A minibinder against a GAF domain-containing protein from Bacteroidia

The starting design was a helical minibinder of 64 residues, modelled with its second and third helices lying against a GAF domain-containing protein from Bacteroidia. The structures and binding effects described here, however plausible, were computed and not measured.

Target sequence: MSKKLEKYDRLYEQIKQYIVTTEDIWARLATMEAVLHHKMQTFFWTGVYVLVDDELLVRSYQGPVACQKLRHHTGVCWAAVSSGKTVIVPNVEEFPGHIACNSASKSEIVIPLRDREGKVFGCLDVDSDRPDAFDEEDEQGLCKILSLLYSN

Starting design: MSKILKKLEKLMEKYPENFKKIYNRYRRLGLSKKEAKKMLALIFYGPIVDEEDEKDYEEFINSD

Modelled complex:
């Protein structure tokens, strides 16, 4: 197992312990974001966008002030939400359709968030100020942590 | 040729390695060539907004 996946496994166990006091998914997401953002050196911005009336609106997040609303059904978050698939962008600066909420962002991973029925209701969006910061191991580790969203 | 397809072709010429990384990851995940190209178009330009763009998009995702 890689060093990165071992770190995600340790964070999984920590988060599992922290969330035992509530089943509220919004409290759990905020906790996941705080733990991940503080422990992962490459996480420059860690947050959640939620579908509300055909717009993506920010909810909880860690990092500098972000766009409160993602417009025009374009960009990495919208691609993830509408496709239901994780999107990993190695270099956002080569992404002319990308609307950068923060100019320090260099790479990005976006994972769709699903309700109990499997319907996408939003996404977890992680930006790094380093290019090429995310790969399939980040998808694997983050998805494992997100599996705790509905755990008892 | 639609505006979306022409813009995407120019971007692929200018930044071939970035596009190749994204495309190849989806191919490794088991998406077809058509599905992987659809993800590229969706990421860069969002959903198709009219019939002419839809036709050009279908031609793009079906190209080799």
């Amino acid at each position: 197992m890689s060093k990165k996946l071992e770190k995600y496994d340790r964070l999984y166990e920590q988060i599992k312990q922290y969330i035992v006091t509530t089943e509220d998914i919004w409290a759990r997401l905020a906790t996941m974001e705080a733990v991940l953002h503080h422990k992962m050196q490459t996480f420059f911005w860690t947050g959640v966008y939620v579908l509300v009336d055909d717009e993506l609106l920010v909810r909880s997040y860690q990092g500098p002030v972000a766009c409160q609303k993602l417009r025009h059904h374009t960009g990495v978050c919208w691609a993830a939400v509408s496709s239901g698939k994780t999107v990993i962008v190695p270099n956002v600066e080569e992404f002319p359709g990308h609307i950068a909420c923060n100019s320090a962002s260099k790479s990005e991973i976006v994972i769709p968030l699903r309700d109990r029925e499997g319907k996408v209701f939003g996404c977890l969006d992680v930006d790094s100020d380093r290019p090429d910061a995310f790969d399939e191991e980040d998808e694997q580790g983050l998805c494992k942590i997100l599996s705790l969203l509905y755990s008892n | 040729m639609s505006k979306i397809l022409k813009k995407l072709e120019k971007l692929m010429e200018k930044y071939p390695e970035n596009f190749k990384k994204i495309y190849n990851r989806y191919r490794r995940l088991g998406l077809s060539k058509k599905e992987a190209k659809k993800m590229l178009a969706l990421i860069f330009y969002g959903p198709i907004v009219d019939e002419e763009d839809e036709k050009d998009y279908e031609e793009f995702i079906n190209s080799d």

The binder's second helix crossed the target strand around Ile88, with Lys21, Arg25 and Arg28 reaching the target's acidic Asp132, Glu139 and Glu136. Its third helix set Met39, Leu42 and Ile43 against a patch formed by the target's Ala79, Ser83, Lys85 and Val87. The binder's Leu11, Tyr15, Asn18, Ile22 and Phe44 met the target loop running from Pro90 to Pro96. Each variant was compared with the template, meaning the best design up to that point.

The first variant, R25Y, replaced an arginine that formed a salt bridge with the target's Glu139, hydrogen-bonded to the backbone of Thr86 and lay against Ile88 and Glu136. It was predicted to bind worse than the starting design. No reliable binding mode emerged, so the tyrosine's contacts were unknown. Losing a charge pair may have mattered in this setting, though the result did not show that tyrosine itself was unsuitable.

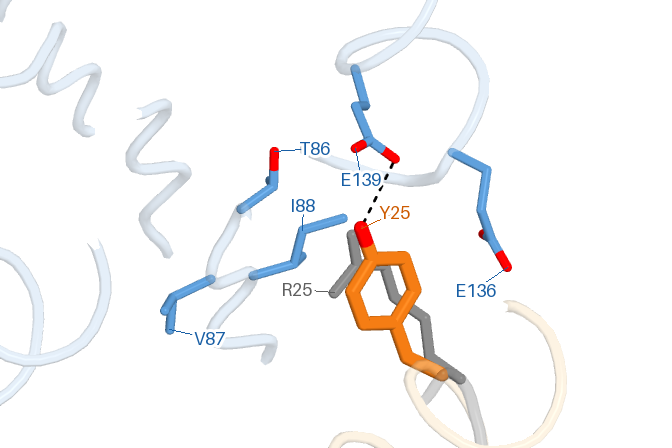
R25Y, with the old side chain in gray, the new one in orange, and the target's Thr86, Val87, Ile88, Glu136 and Glu139 in blue. In every panel, a dashed line is a polar contact in that particular model; the text counts only contacts that most of the models share.

N18E/R25Y/R28K/L42Y combined that mutation with three others. Asn18 had hydrogen-bonded to the backbone of the target's Asn91 and touched Glu94, Arg28 had paired with Glu136, and Leu42 had rested on Ala79 and Ser83. The variant scored far below the template and could not be placed with confidence. A glutamate near the target's Glu94 could have been repelled, but no single mutation could be blamed.

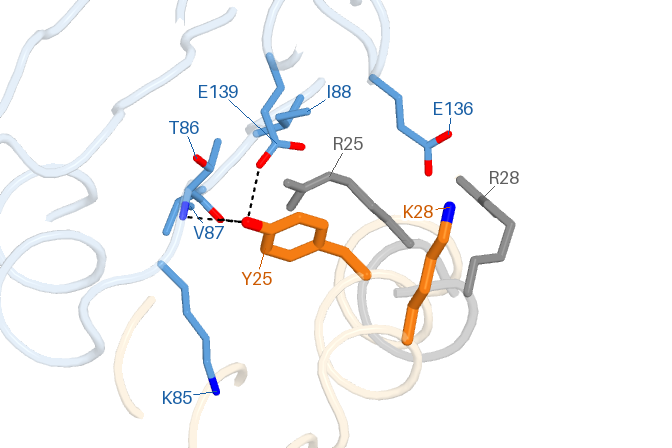
R25Y and R28K beside the target's Lys85 to Ile88, Glu136 and Glu139.

L42Y was then tried alone, changing the leucine that covered the target's Ala79 and Ser83. It was predicted to destabilize the complex, and the binder's position was again uncertain. Small side chains on a helix leave a shallow surface, which probably accommodated leucine more easily than a long, rigid ring.

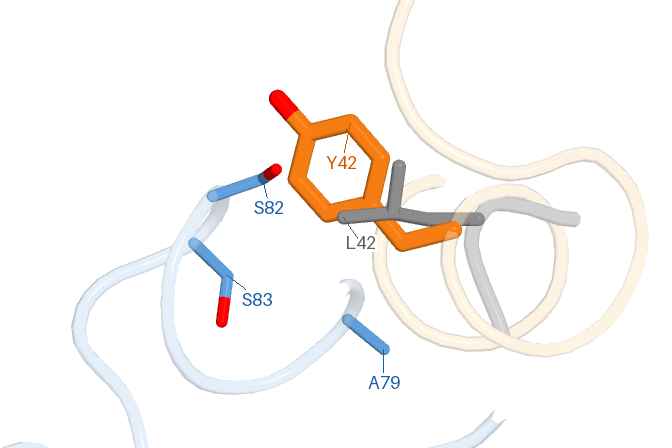
L42Y with the target's Ala79, Ser82 and Ser83.

R25Y/P47S removed the arginine that bridged to the target's Glu139 together with a third-helix proline that touched the target's His73. This variant was predicted to bind far better, and it became the template. Tyr25 lay along the target's Ile88, Glu136 and Glu139 and hydrogen-bonded to Glu139, while Ser47 touched the target's Pro96 and hydrogen-bonded to its backbone. The binder's Asn18 also gained a hydrogen bond to the backbone of the target's Glu94, and its Tyr45 now met His73.

Since R25Y alone had scored below the same template, P47S made the difference when Tyr25 was present. Serine can donate hydrogen bonds where proline cannot, and it may have anchored the binder in a position that suited the tyrosine. P47S was never tried alone, so what Tyr25 added remained unclear.

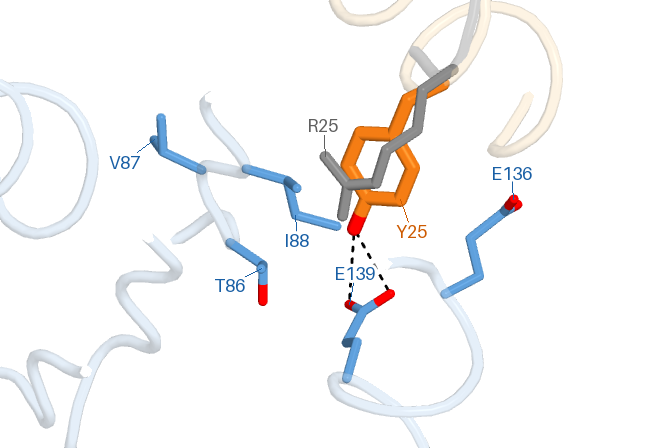
R25Y against the target's Thr86, Val87, Ile88, Glu136 and Glu139.

L42W enlarged the leucine, which in the new template touched the target's Ala79. The mutation was predicted to be strongly deleterious. Trp42 spread over the target's Ala79, Ser82 and Ser83, but the binder's Tyr25 no longer lay as closely against Glu139. As with tyrosine at position 42, the ring may have been too bulky, shifting the binder at a cost to the fit elsewhere.

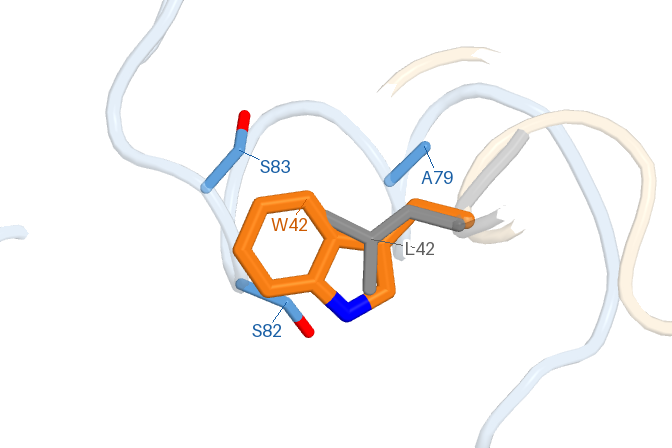
L42W with the target's Ala79, Ser82 and Ser83.

Y15N/Y25V exchanged two tyrosines for smaller residues. Tyr15 had touched the target's Glu94 and Pro96, and Tyr25 had covered Ile88 and Glu136 while bonding to Glu139. The pair scored far below the template, with no dependable model of the complex. Valine has neither tyrosine's reach nor its hydroxyl, which offered a plausible explanation, although this variant did not separate the two mutations.

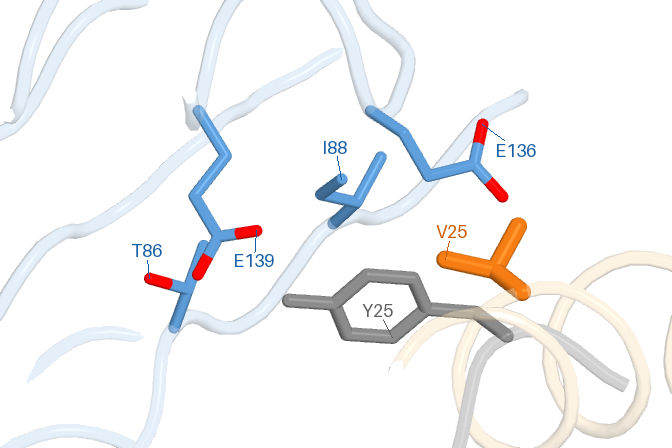
Y25V near the target's Thr86, Ile88, Glu136 and Glu139.

Y26W altered the tyrosine that hydrogen-bonded to the backbone of the target's Thr86. It was predicted to destabilize the complex greatly, and no clear binding arrangement remained. A bond to backbone demands precise geometry, and the broader tryptophan, lacking a hydroxyl at its tip, probably could not reproduce it.

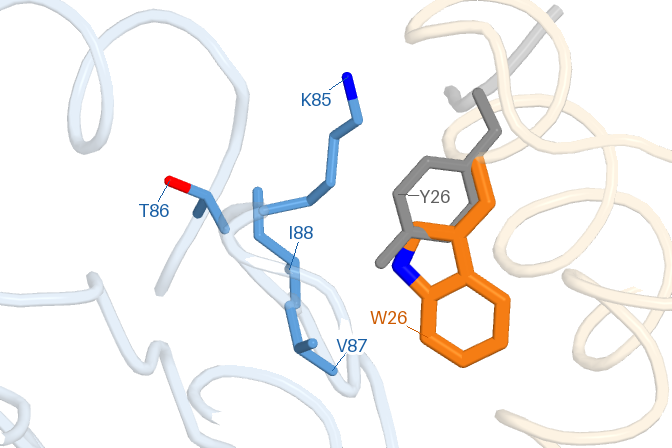
Y26W beside the target's Lys85, Thr86, Val87 and Ile88.

L29K changed a second-helix leucine that had no lasting contact with the target. It was predicted to be beneficial and was carried forward. Lys29 formed a salt bridge with the target's Glu139, which had lost its arginine partner with R25Y. The gain likely came from restoring a positive charge beside this acidic helix while keeping Tyr25.

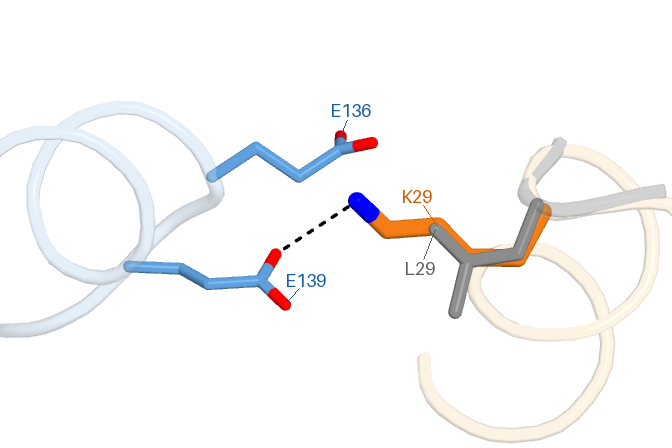
L29K with the target's Glu136 and Glu139.

In E17K/N18M, the glutamate had made no regular target contact, whereas the asparagine had bonded to the backbone of the target's Asn91 and touched Glu94. The variant was predicted to be about neutral, and the template was kept. Lys17 also found no partner, while Met18 settled against the target's Pro90, Glu94 and Phe95. Nonpolar contact may have roughly repaid the lost hydrogen bond.

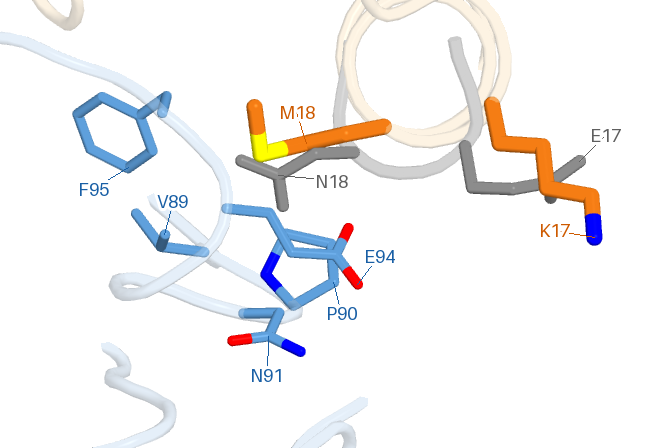
N18M and E17K near the target's Val89, Pro90, Asn91, Glu94 and Phe95.

I22Y/Y45Q replaced the isoleucine on the target's Pro90 and the tyrosine against its His73. It was predicted to bind much worse, and the modelling did not settle on a trustworthy complex. Tyrosine could have crowded the proline, or glutamine could have been a poor substitute for a ring beside the histidine. Neither mutation was tested separately.

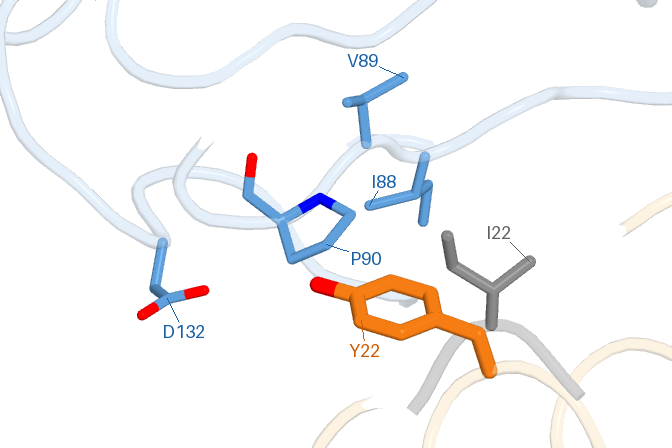
I22Y with the target's Ile88, Val89, Pro90 and Asp132.

K29R/I43L made two conservative exchanges, at the lysine paired with the target's Glu139 and the isoleucine touching Ala79, Val87 and Phe95. The variant scored far below the template. Arg29 kept the salt bridge, and Leu43 kept the isoleucine's partners while adding the target's Val76. These contacts did not explain the drop, and either mutation could have caused it.

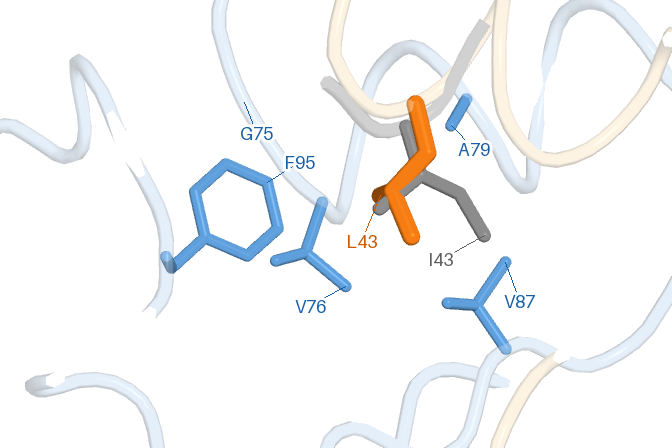
I43L among the target's Gly75, Val76, Ala79, Val87 and Phe95.

Y15E/Y25V/L42E/S47Y changed the tyrosine on the target's Glu94 and Pro96, the tyrosine bonded to Glu139, the leucine on Ala79 and the serine bonded to the backbone of Pro96. Together they were predicted to be highly deleterious, leaving the binder without a well-defined position. Possible causes included like charges near the target's Glu94, a carboxylate against Ala79 and the loss of hydrogen bonds at binder positions 25 and 47.

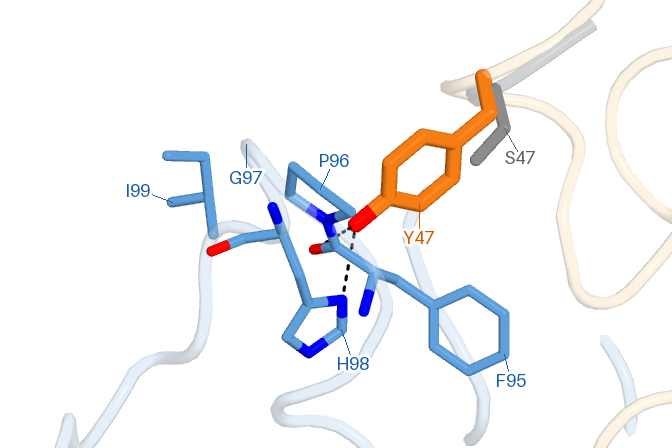
S47Y beside the target's Phe95, Pro96, Gly97, His98 and Ile99.

E9L/Y15N/N18M/Y57F revisited Tyr15, on the target's Glu94 and Pro96, and Asn18, which met Asn91 and Glu94. Of the other two binder residues, Glu9 had no persistent target contact and Tyr57 only grazed the target's His73. The variant was predicted to stabilize the complex and became the template. Asn15 hydrogen-bonded to the target's Glu94, and Met18 lay against Pro90, Asn91 and Phe95. Leu9 and Phe57 stayed as peripheral as their predecessors, and the binder's Lys21 lost contact with the target's Pro90.

Asn15 and Met18 may have complemented each other, one serving the loop's carboxylate and the other covering its nonpolar rings, but the gain belonged to the set as a whole. The tolerance of Asn15 here also made Y25V the likelier cause of the earlier drop with Y15N/Y25V.

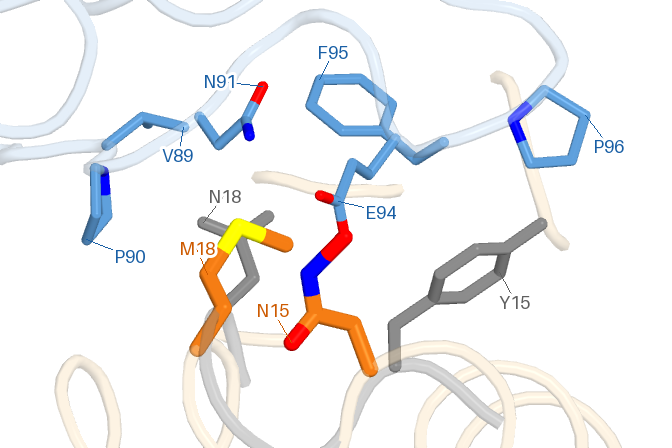
N18M and Y15N along the target's Val89, Pro90, Asn91, Glu94, Phe95 and Pro96.

K29E reversed the charge of the lysine paired with the target's Glu139. It was predicted to bind far worse. The salt bridge disappeared, Glu29 sat close to the target's Glu136, and the binder's Tyr25 came away from Ile88. Repulsion in place of attraction was the likely reason, consistent with the earlier predicted benefit of L29K.

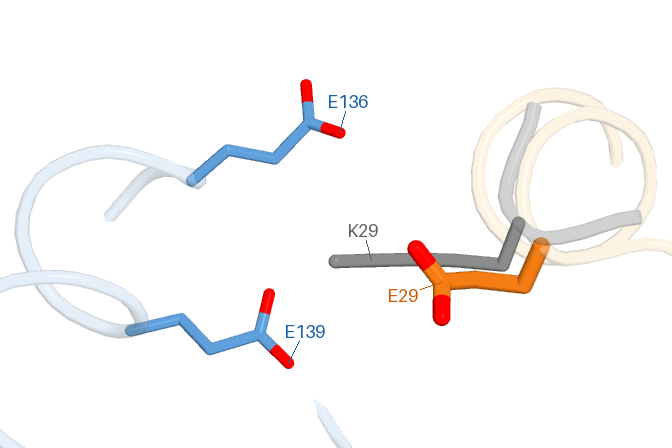
K29E with the target's Glu136 and Glu139.

K14L replaced a first-helix lysine that only brushed the target's Pro96. It scored about level with the template and was not kept. Leu14 made only glancing contact with the target's Glu94 and Pro96, so the position was probably too marginal for a nonpolar side chain to bury much surface.

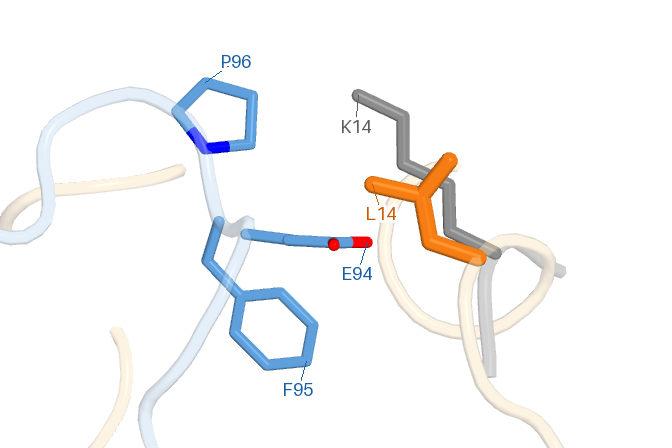
K14L near the target's Glu94, Phe95 and Pro96.

F44I changed the phenylalanine that rested against the target's Phe95. The mutation was predicted to destabilize the complex. Ile44 still touched that ring, and the binder's Met18, Lys21 and Ile43 gained contact with the target's Glu94, Pro90 and Phe95 respectively, but Asn15 lost its hydrogen bond to Glu94. The smaller, branched residue may have let the interface shift, and the added contacts apparently did not make up for that bond and the aromatic pairing.

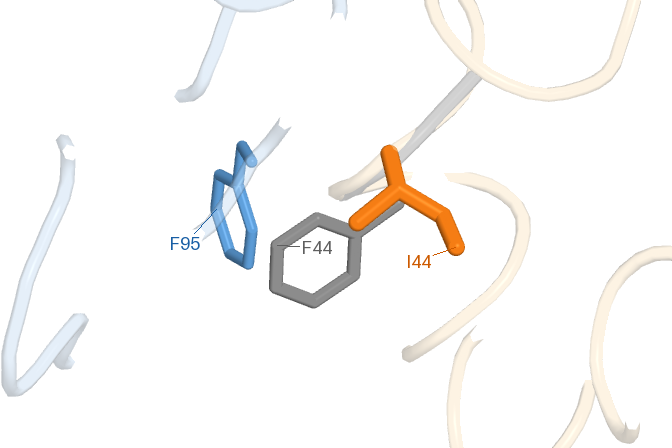
F44I against the target's Phe95.

The best design overall was therefore the template from the thirteenth variant, carrying E9L/Y15N/N18M/R25Y/L29K/P47S/Y57F relative to the start. It was predicted to bind far better than the starting design, and its interface was modelled with confidence.

Final design: MSKILKKLLKLMEKNPEMFKKIYNYYRRKGLSKKEAKKMLALIFYGSIVDEEDEKDFEEFINSD

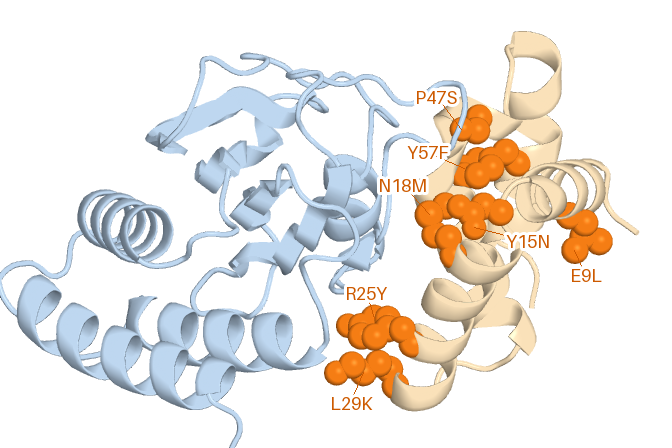
The whole final complex, with the target in pale blue, the binder in pale orange and the side chains that differ from the start as orange spheres.

Against this target, the predictions favored positive charges and hydrogen-bond donors facing the acidic residues. In the best design, the binder's Lys21, Arg28 and Lys29 paired with the target's Asp132, Glu136 and Glu139, and Tyr25 bonded to Glu139 while covering Ile88. The predictions also favored binder side chains able to bond to target backbone: Tyr26 at Thr86, and the small Ser47 at Pro96, in whose company Tyr25 scored well.

Along the target loop, the favored combination was a polar Asn15 for Glu94, nonpolar Met18 and Ile22 for Pro90, and an aromatic Phe44 for Phe95. The target patch around Ala79 and Val87 was best served by the binder's aliphatic Leu42 and Ile43, flanked by Met39 and Leu31 on the target's Lys85 and by Tyr45 on its His73. The predictions argued against a negative charge at binder position 29, large rings at 42, tryptophan at 26, isoleucine at 44 and, less certainly, valine at 25. Extra contacts alone did not ensure a better prediction, particularly when established ones were lost.